Nanobody mutations against a Myxococcia globin

The target is a globin from Myxococcia: MNDPTPPESPYLRLGKEEGIRRLVELFYQYMSELPEAATIRNMHAEDISPMEDKLTVFLTGWMGGPERYRERFGRVIIPAAHEPYPIGSAERDQWLLCMRHALDAVEAEPDLIEMLMPAFTQMAEMCRTIDD

The starting nanobody, numbered sequentially along its chain: EVQLVESGGGLVQPGGSLTLSCAASGSILRINIMAWYRQAPGKKRELVAGIVNDGTARYMDSVKGRFTISRDNAKNSVYLQMNSLRAEDTAVYYCTAMAETEEPGYPEVYWGQGTLVTVSS

Structure prediction before any mutation:
């Protein structure tokens, strides 16, 4: 990029909603396949399709996509009604591991990964339901 | 560019109190999360307390009941009231924020430079 336009959002750099859906699919695929993610995988329902759709829609708005999340954004960016699963530090770390693998698999640029992983870490910390 | 400036650190006796403050400045549209982390020598940096824009707060177990996090959205500021301090609370405390700026218009994470809290007799 060689002009003074605003930097591309993560939404655009990941390929809009379609690319983010692919990222989310890979994320859940790694959750299912990695031995290191067994604990968080066992918390998930047998059918993960509703979770994939919810995360895709959430990340789309969070990453600079369609405004409907930003317009409704006056309350909580991290859902207060998060799933009733017990989520501690091990589960946070497993979540982040799966997301890092998914970002690598979609070949996200290193600077994008460096920007996103700290944000994912803060989001995951705030979603914990177990103090440990 | 967003800058976080911490203040309020210092030397205090066990059982004492300190209030840490952090103000964010810059072209900020919204701050989604503000939090305090700490890092003691030889240890990994760890979350102490965090607060989202609706006021929902999260605390590590060892500080529950002793520390209170609060934020003032109008001032883009976060505070950590630390009571009943212990030697184990000695660390550099870092303010952090996940904030949206006008450019690029999506959340990024920013860190302050840290403020030292020493709890010593």
């Amino acid at each position: 990029m060689n002009d003074p336009t605003p930097p591309e959002s993560p939404y655009l750099r990941l390929g809009k909603e379609e690319g983010i859906r692919r990222l989310v699919e890979l994320f859940y695929q790694y959750m299912s396949e990695l031995p290191e993610a067994a604990t968080i995988r066992n918390m998930h329902a047998e059918d993960i399709s509703p979770m994939e759709d919810k995360l895709t829609v959430f990340l789309t708005g969070w990453m600079g996509g369609p405004e409907r999340y930003r317009e409704r954004f006056g309350r909580v960016i991290i859902p207060a009604a998060h799933e009733p699963y017990p989520i501690g530090s091990a589960e946070r770390d497993q979540w982040l591991l799966c997301m890092r693998h998914a970002l690598d698999a979609v070949e996200a640029e290193p600077d994008l990964i460096e920007m996103l992983m700290p944000a994912f870490t803060q989001m995951a910390e705030m979603c914990r339901t177990i103090d440990d | 560019e967003v800058q976080l400036v911490e203040s309020g650190g210092g030397l205090v006796q066990p059982g004492g109190s300190l209030t840490l403050s952090c103000a964010a400045s810059g072209s900020i549209l919204r701050i989604n999360i503000m939090a305090w982390y700490r890092q003691a020598p030889g240890k990994k940096r760890e979350l102490v307390a965090g607060i989202v824009n609706d006021g929902t707060a999260r605390y590590m177990d060892s500080v529950k009941g002793r520390f209170t996090i609060s934020r003032d959205n109008a001032k883009n500021s976060v505070y950590l009231q630390m009571n009943s301090l212990r030697a184990e609370d000695t660390a550099v405390y870092y303010c952090t924020a996940m904030a949206e700026t006008e450019e690029p218009g999506y959340p990024e994470v920013y860190w302050g430079q840290g403020t030292l809290v020493t709890v010593s007799s």

All structures here are computer models, and every effect on binding is predicted from them rather than measured.

1. Arg58, in the nanobody's CDR2, rests against the globin's Met126 and like-charged Arg128 and forms a salt bridge with its Asp131. What does Arg58→Tyr do? The candidate is a far poorer predicted binder than the starting design, which remains the template for further mutations. No reliable binding arrangement emerges, perhaps because a rigid, neutral ring cannot replace a flexible, positive side chain near Asp131.

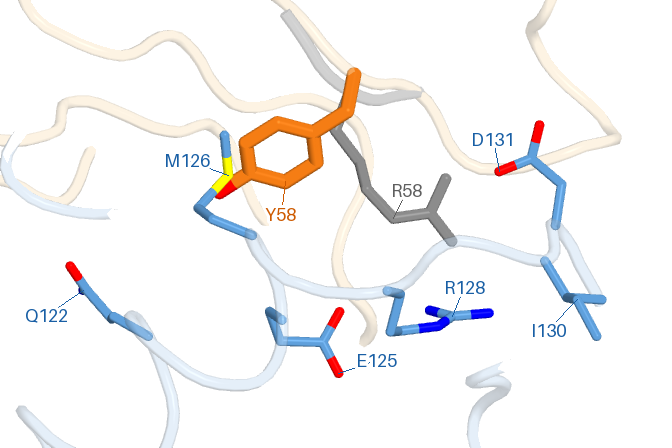
Arg58→Tyr is overlaid on the template's pose, with the old side chain gray, the new one orange and globin residues, including Met126, Arg128 and Asp131, blue. The close-ups each come from a single predicted structure, whose polar contacts are dashed; only those that persist from model to model count as bonds in the text.

2. In CDR2, Val52 grazes the globin's Met126, while in CDR3, Met98 meets its Trp62, Ala119 and Gln122, and Val109 the latter two. How does Val52→Ile + Met98→Asn + Val109→Leu fare? Predicted binding is about the same, so the template stays. The nanobody shifts, with Ile52 still grazing Met126, Asn98 against Trp62 and Leu109 against the globin's Pro118. New hydrogen bonds, from Tyr37 to the globin's Glu125 and from Arg58 to its Arg128 backbone, may offset the lost packing.

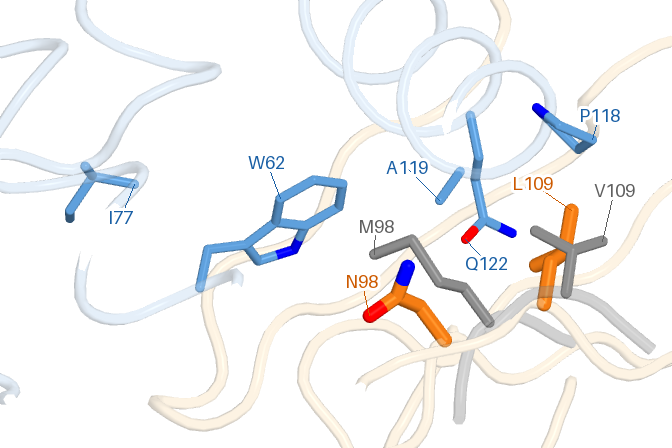
Met98→Asn and Val109→Leu are shown with the globin's Trp62, Pro118, Ala119 and Gln122.

3. What follows when Arg58→Val replaces the side chain that touches the globin's Met126, Arg128 and Asp131? The result is a poorer predicted binder, which is set aside. Its placement is uncertain, but valine plausibly lacks both the reach and the charge that suit this position.

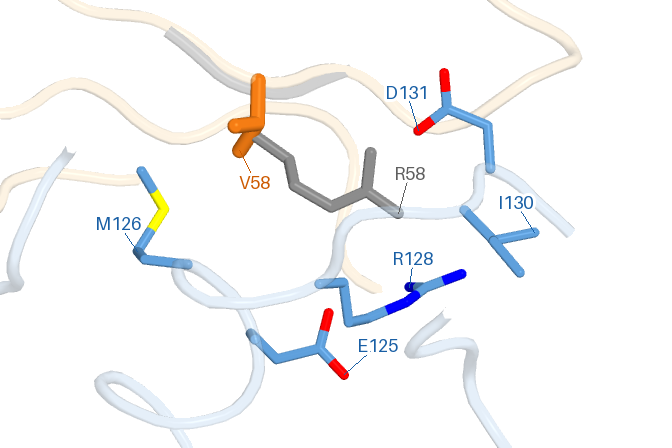
Arg58→Val is overlaid on the template's pose near the globin's Met126, Arg128 and Asp131.

4. Gly105 in CDR3 has no consistent contact with the globin. Does Gly105→Leu matter? It gives a comparable predicted binder and is not kept. Leu105 only brushes the globin's Ser9, while Arg58 gains a salt bridge to its Glu83 and a hydrogen bond to its Met126 backbone. The leucine probably buries too little surface to help.

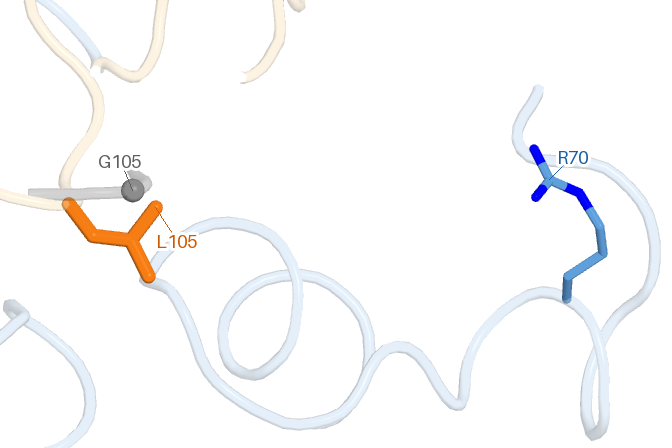
Gly105→Leu is shown with the globin's Arg70.

5. The nanobody's Met98 lies against the globin's Trp62, Ala119 and Gln122. What does Met98→Asn do alone? The prediction hardly moves, and the template keeps methionine. The shorter, polar asparagine only skims those residues, and Arg58 gains a hydrogen bond to the globin's Arg128 backbone. Either methionine's packing contributes little or that bond compensates.

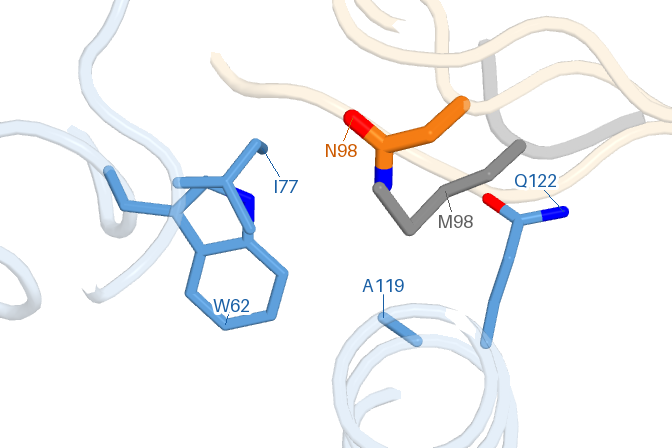
Met98→Asn is shown with the globin's Trp62, Ile77, Ala119 and Gln122.

6. Ile33 in CDR1 sits against Met126 on a globin helix. How does Ile33→Leu compare? It is a better predicted binder and becomes the template. Leu33 touches the same methionine, so the contacts alone do not explain the gain. Moving the branch point farther from the backbone may let the two hydrophobic side chains fit more comfortably.

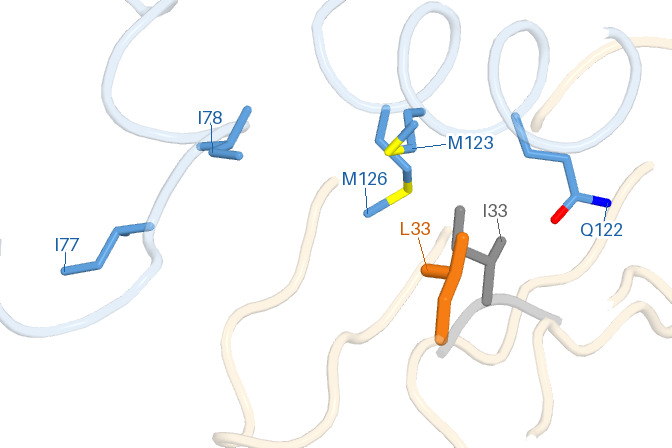
Ile33→Leu is shown with the globin's Ile77, Gln122, Met123 and Met126.

7. Tyr106 in CDR3 nestles among the globin's Ser9, Pro10, Met63 and Met115. What happens when Tyr106→Phe removes its hydroxyl? A poorer predicted binder results, so tyrosine stays. Phe106 loses Ser9, keeps the other partners and adds the globin's Trp62, Leu116 and Ala119. Wider hydrophobic contact is evidently not enough, and a ring bearing a polar group may better suit the loop around Ser9.

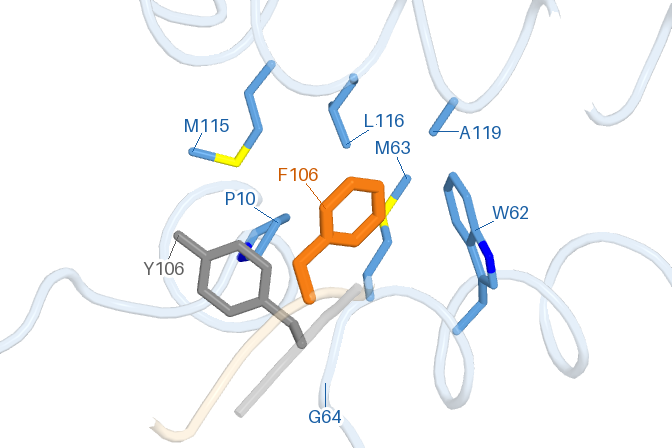
Tyr106→Phe is shown with the globin's Pro10, Trp62, Met63 and Met115.

8. In this template, Arg30 of CDR1 forms a salt bridge with the globin's Glu67. Arg58 pairs with its Glu83, touches Met126 and hydrogen-bonds to the Arg128 backbone, while Tyr106 meets its Ser9, Pro10, Met63 and Met115. What comes of Arg30→His + Arg58→Asn + Tyr106→Ser? This is a far poorer predicted binder and is dropped. It has no dependable pose. Giving up positive charges and a large ring is a likely cause, though no single mutation can be blamed.

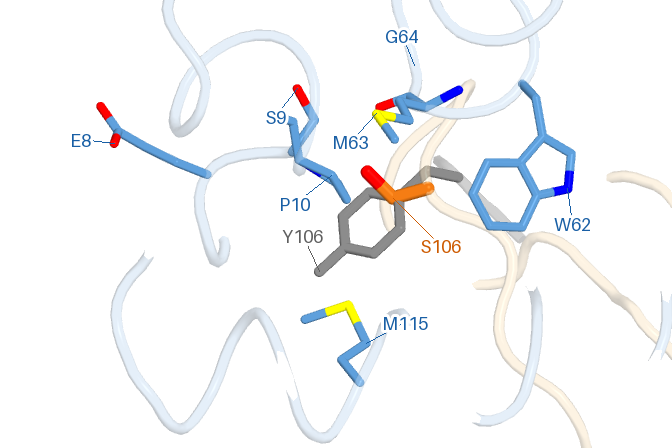
Tyr106→Ser is overlaid on the template's pose near the globin's Ser9, Pro10, Met63 and Met115.

9. The nanobody's Val109 leans on Ala119 and Gln122 in a globin helix. What is the effect of Val109→Leu by itself? The candidate is a far poorer predicted binder, and valine stays. It cannot be placed with confidence, so contacts offer no explanation. Since candidate 2 tolerates the same leucine, the effect may depend on the surrounding residues and the pose.

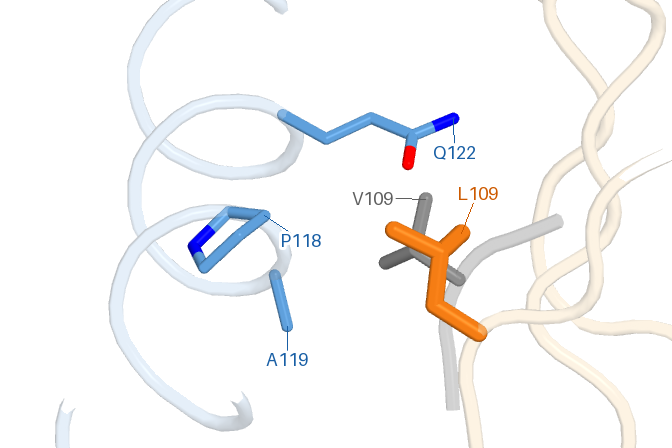
Val109→Leu is shown with the globin's Pro118, Ala119 and Gln122.

10. The nanobody's Arg30 pairs with the globin's Glu67, Leu33 touches its Met126, and Tyr106 covers its patch around Pro10 and Met63. Where does Arg30→Leu + Leu33→Ile + Tyr106→Val lead? It yields a poorer predicted binder, leaving the template in place. The new contacts are uncertain. Undoing the gain of candidate 6, removing a charge and losing an aromatic ring could each contribute.

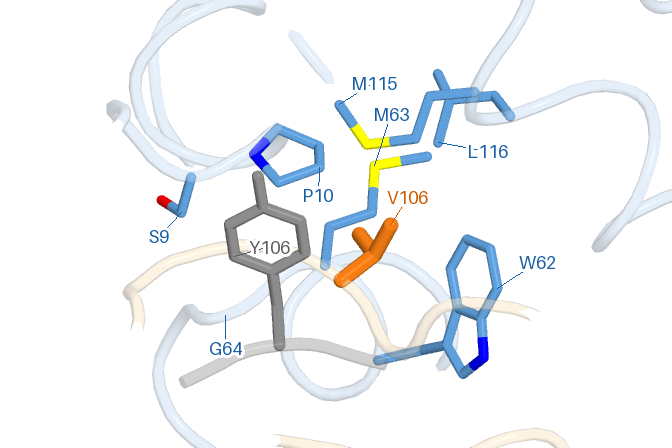
Tyr106→Val is overlaid on the template's pose near the globin's Pro10, Met63 and Met115.

11. The nanobody's Arg58 engages the globin's Glu83, Met126 and Arg128 backbone. How does Arg58→Lys fare? The two are similar predicted binders, and arginine is retained. Lys58 lacks the Glu83 salt bridge but lies against Met126 and Arg128 and keeps the backbone hydrogen bond. Set beside tyrosine and valine, this suggests that a long, flexible, positive side chain matters more than any particular salt bridge.

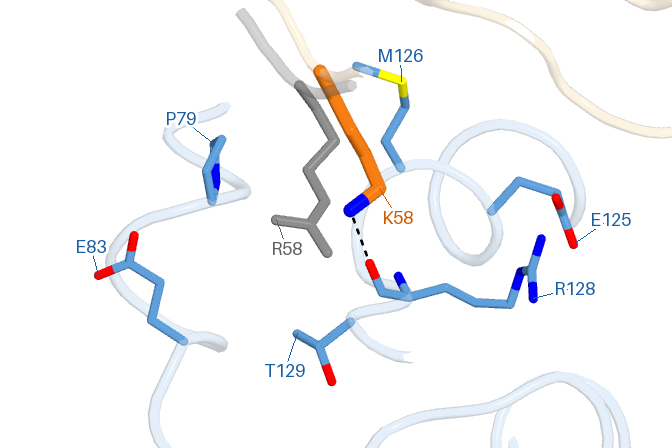
Arg58→Lys is shown with the globin's Glu83, Met126 and Arg128.

12. Asp54 in CDR2 forms a salt bridge with the globin's Arg75. In CDR3, Thr96 hydrogen-bonds to its Gln122, and Glu100 lies near its similarly charged Glu67. What does Asp54→Ser + Thr96→Asp + Glu100→Lys produce? A far poorer predicted binder emerges and is discarded. No convincing pose is found. Lysine might relieve repulsion from Glu67, but losing the salt bridge or partly burying a charge at position 96 could outweigh that. These effects cannot be separated here.

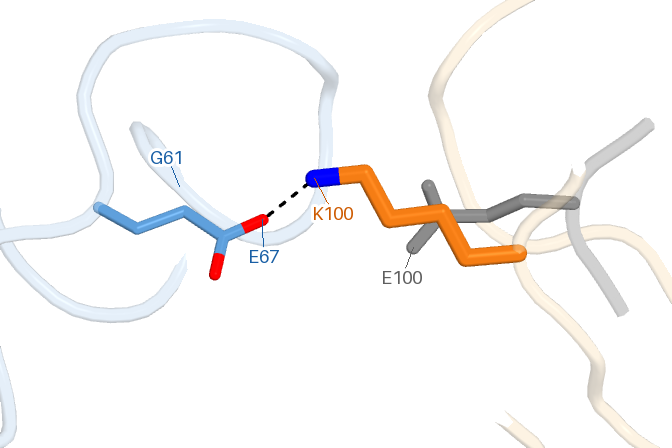
Glu100→Lys is shown with the globin's Gly61 and Glu67.

13. Pro107 in CDR3 rests on the globin's Trp62. What does Pro107→Tyr change? It makes a better predicted binder, the new template. Tyr107 hydrogen-bonds with Trp62, including its backbone, and lies against the globin's Trp62, Met115 and Ala119. Nearby, Glu103 reaches the globin's Pro7, and Tyr106 hydrogen-bonds to its Arg13 and Glu8 backbone, although Thr96 loses Gln122 and Val109 loses Ala119. Replacing proline frees a backbone NH and adds a broad ring, either of which may help the loop settle on Trp62.

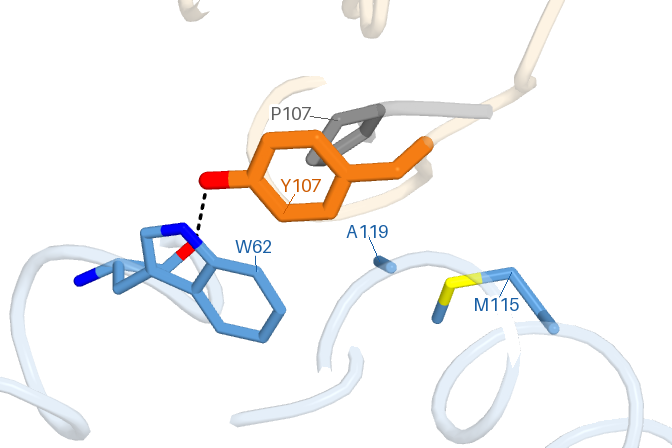
Pro107→Tyr is shown with the globin's Trp62, Met115 and Ala119, with the earlier nanobody overlaid on the new pose.

14. In CDR3, Pro104 and Gly105 only skim the globin around Pro10, Met63 and Gly64. Tyr106 contacts its Glu8, Ser9, Pro10 and Met115, with hydrogen bonds to Arg13 and the Glu8 backbone. How does Pro104→Arg + Gly105→Gln + Tyr106→Trp turn out? The candidate is a better predicted binder, and all three mutations enter the template. In a shifted pose, Arg104 meets the globin's Pro7, Gln105 hydrogen-bonds to its Arg70, and Trp106 spreads over its Pro7 to Pro10 and Met63. Glu100 gains a salt bridge to Arg70, and Thr96 regains Gln122. Together these gains may outweigh Arg30's approach to the like-charged Arg70 and the loss of some hydrogen bonding by Arg58 and Tyr107, but no mutation can be credited alone.

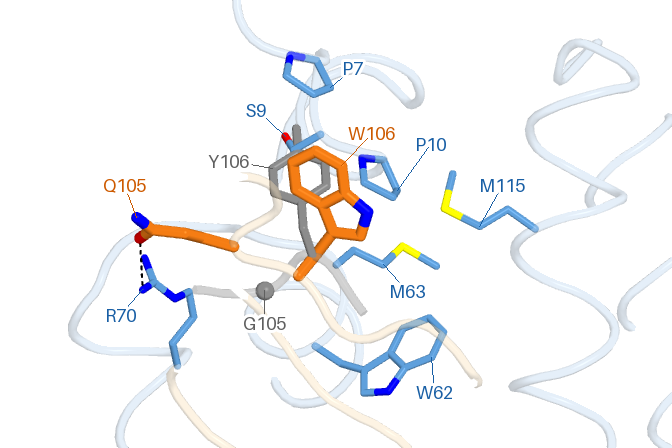
Tyr106→Trp and Gly105→Gln are shown with the globin's Pro7, Pro10, Met63 and Arg70, with the earlier nanobody overlaid on the new pose.

15. In this template, Val109 contacts the globin's Ala119 and Gln122. What does Val109→Leu do now? Predicted binding is essentially unchanged, so valine remains. Leu109 trades Ala119 for the globin's Pro118 and keeps Gln122, which the nanobody's Leu33 and Tyr37 also reach. Arg58 recovers its bond to the globin's Arg128 backbone. The contrast with candidate 9 suggests that the altered CDR3 accommodates the longer side chain.

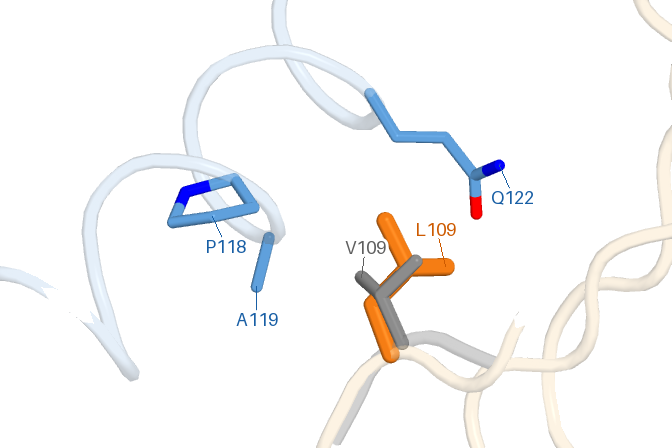
Val109→Leu is shown beside the globin's Pro118, Ala119 and Gln122.

16. The nanobody's Tyr107 now lies against the globin's Trp62, and their backbones share a hydrogen bond. Does Tyr107→Phe make a difference? It is about as good a predicted binder, and the template stands. Phe107 preserves both interactions, suggesting that the hydroxyl is dispensable. Elsewhere, Val109 gains the globin's Pro118, Leu47 leaves its Met126, and its Arg70 loses both the attraction of Glu100 and the repulsion of Arg30.

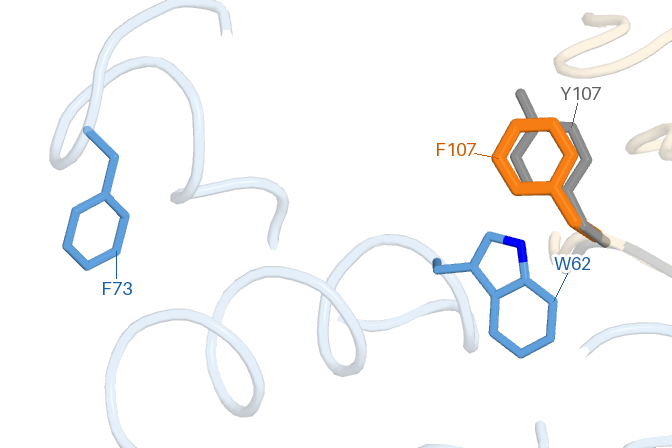
Tyr107→Phe is shown with the globin's Trp62 and Phe73.

17. In CDR2, Gly50 brushes the globin's Met126, and Asn53 its Gly74 and Arg75, while Trp106 in CDR3 covers its Pro7 to Pro10 and Met63. What results from Gly50→Thr + Asn53→His + Trp106→Thr? The combination is a far poorer predicted binder and is not adopted. Its position on the globin is unresolved. Threonine probably cannot cover the surface that tryptophan does, though the bulkier CDR2 residues may also interfere.

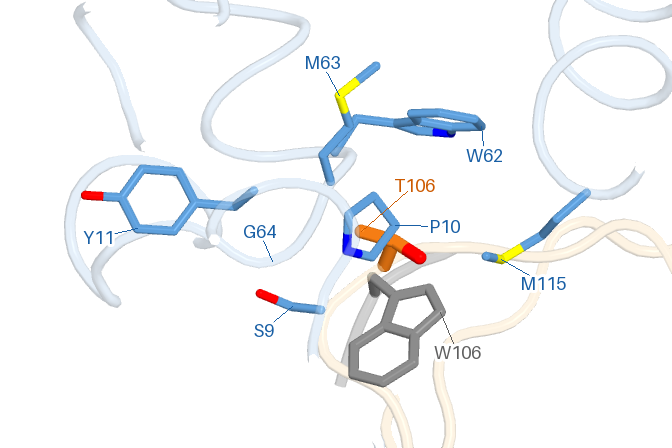
Trp106→Thr is overlaid on the template's pose near the globin's Ser9, Pro10 and Met63.

The best design overall is candidate 14, a far better predicted binder than the start, with a confidently modelled interface. It carries Ile33→Leu + Pro104→Arg + Gly105→Gln + Tyr106→Trp + Pro107→Tyr.

Its sequence is: EVQLVESGGGLVQPGGSLTLSCAASGSILRINLMAWYRQAPGKKRELVAGIVNDGTARYMDSVKGRFTISRDNAKNSVYLQMNSLRAEDTAVYYCTAMAETEERQWYEVYWGQGTLVTVSS

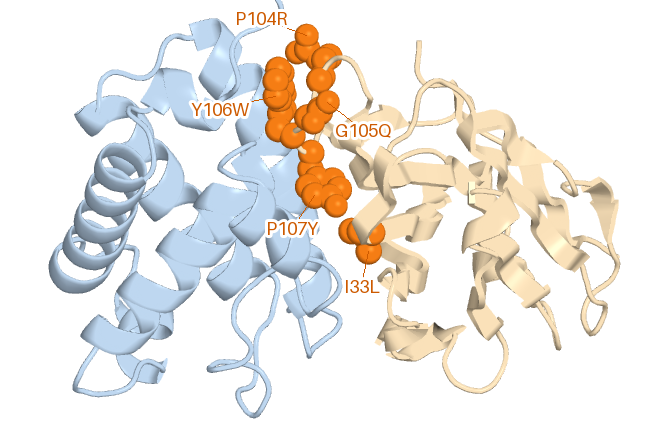
The final complex has the globin in pale blue and the nanobody in pale orange, with side chains that differ from the start as orange spheres.

Against this globin, the predictions favor a nanobody that holds two areas. Around the globin's Met126, they prefer leucine to isoleucine at nanobody position 33, and a long, positive arginine or lysine at 58. Around its Trp62, Met63 and Pro7 to Pro10, they favor aromatic residues in CDR3: a ring with a polar group at 106, and tyrosine or phenylalanine at 107, whose backbone bonds to Trp62. Trp106 is supported as part of a set with Arg104 and Gln105, which reach the globin's Pro7 and Arg70. Between these areas, the nanobody's Thr96, Met98 and Val109 meet the globin's Gln122, with position 98 tolerating asparagine in the starting design.

The predictions disfavor tyrosine or valine at 58 and phenylalanine at 106. Small residues at 106 and the charge changes at 54, 96 and 100 also fare poorly, though they appear only in combinations. Leucine at 109 brings no predicted gain and, in one template, a large loss.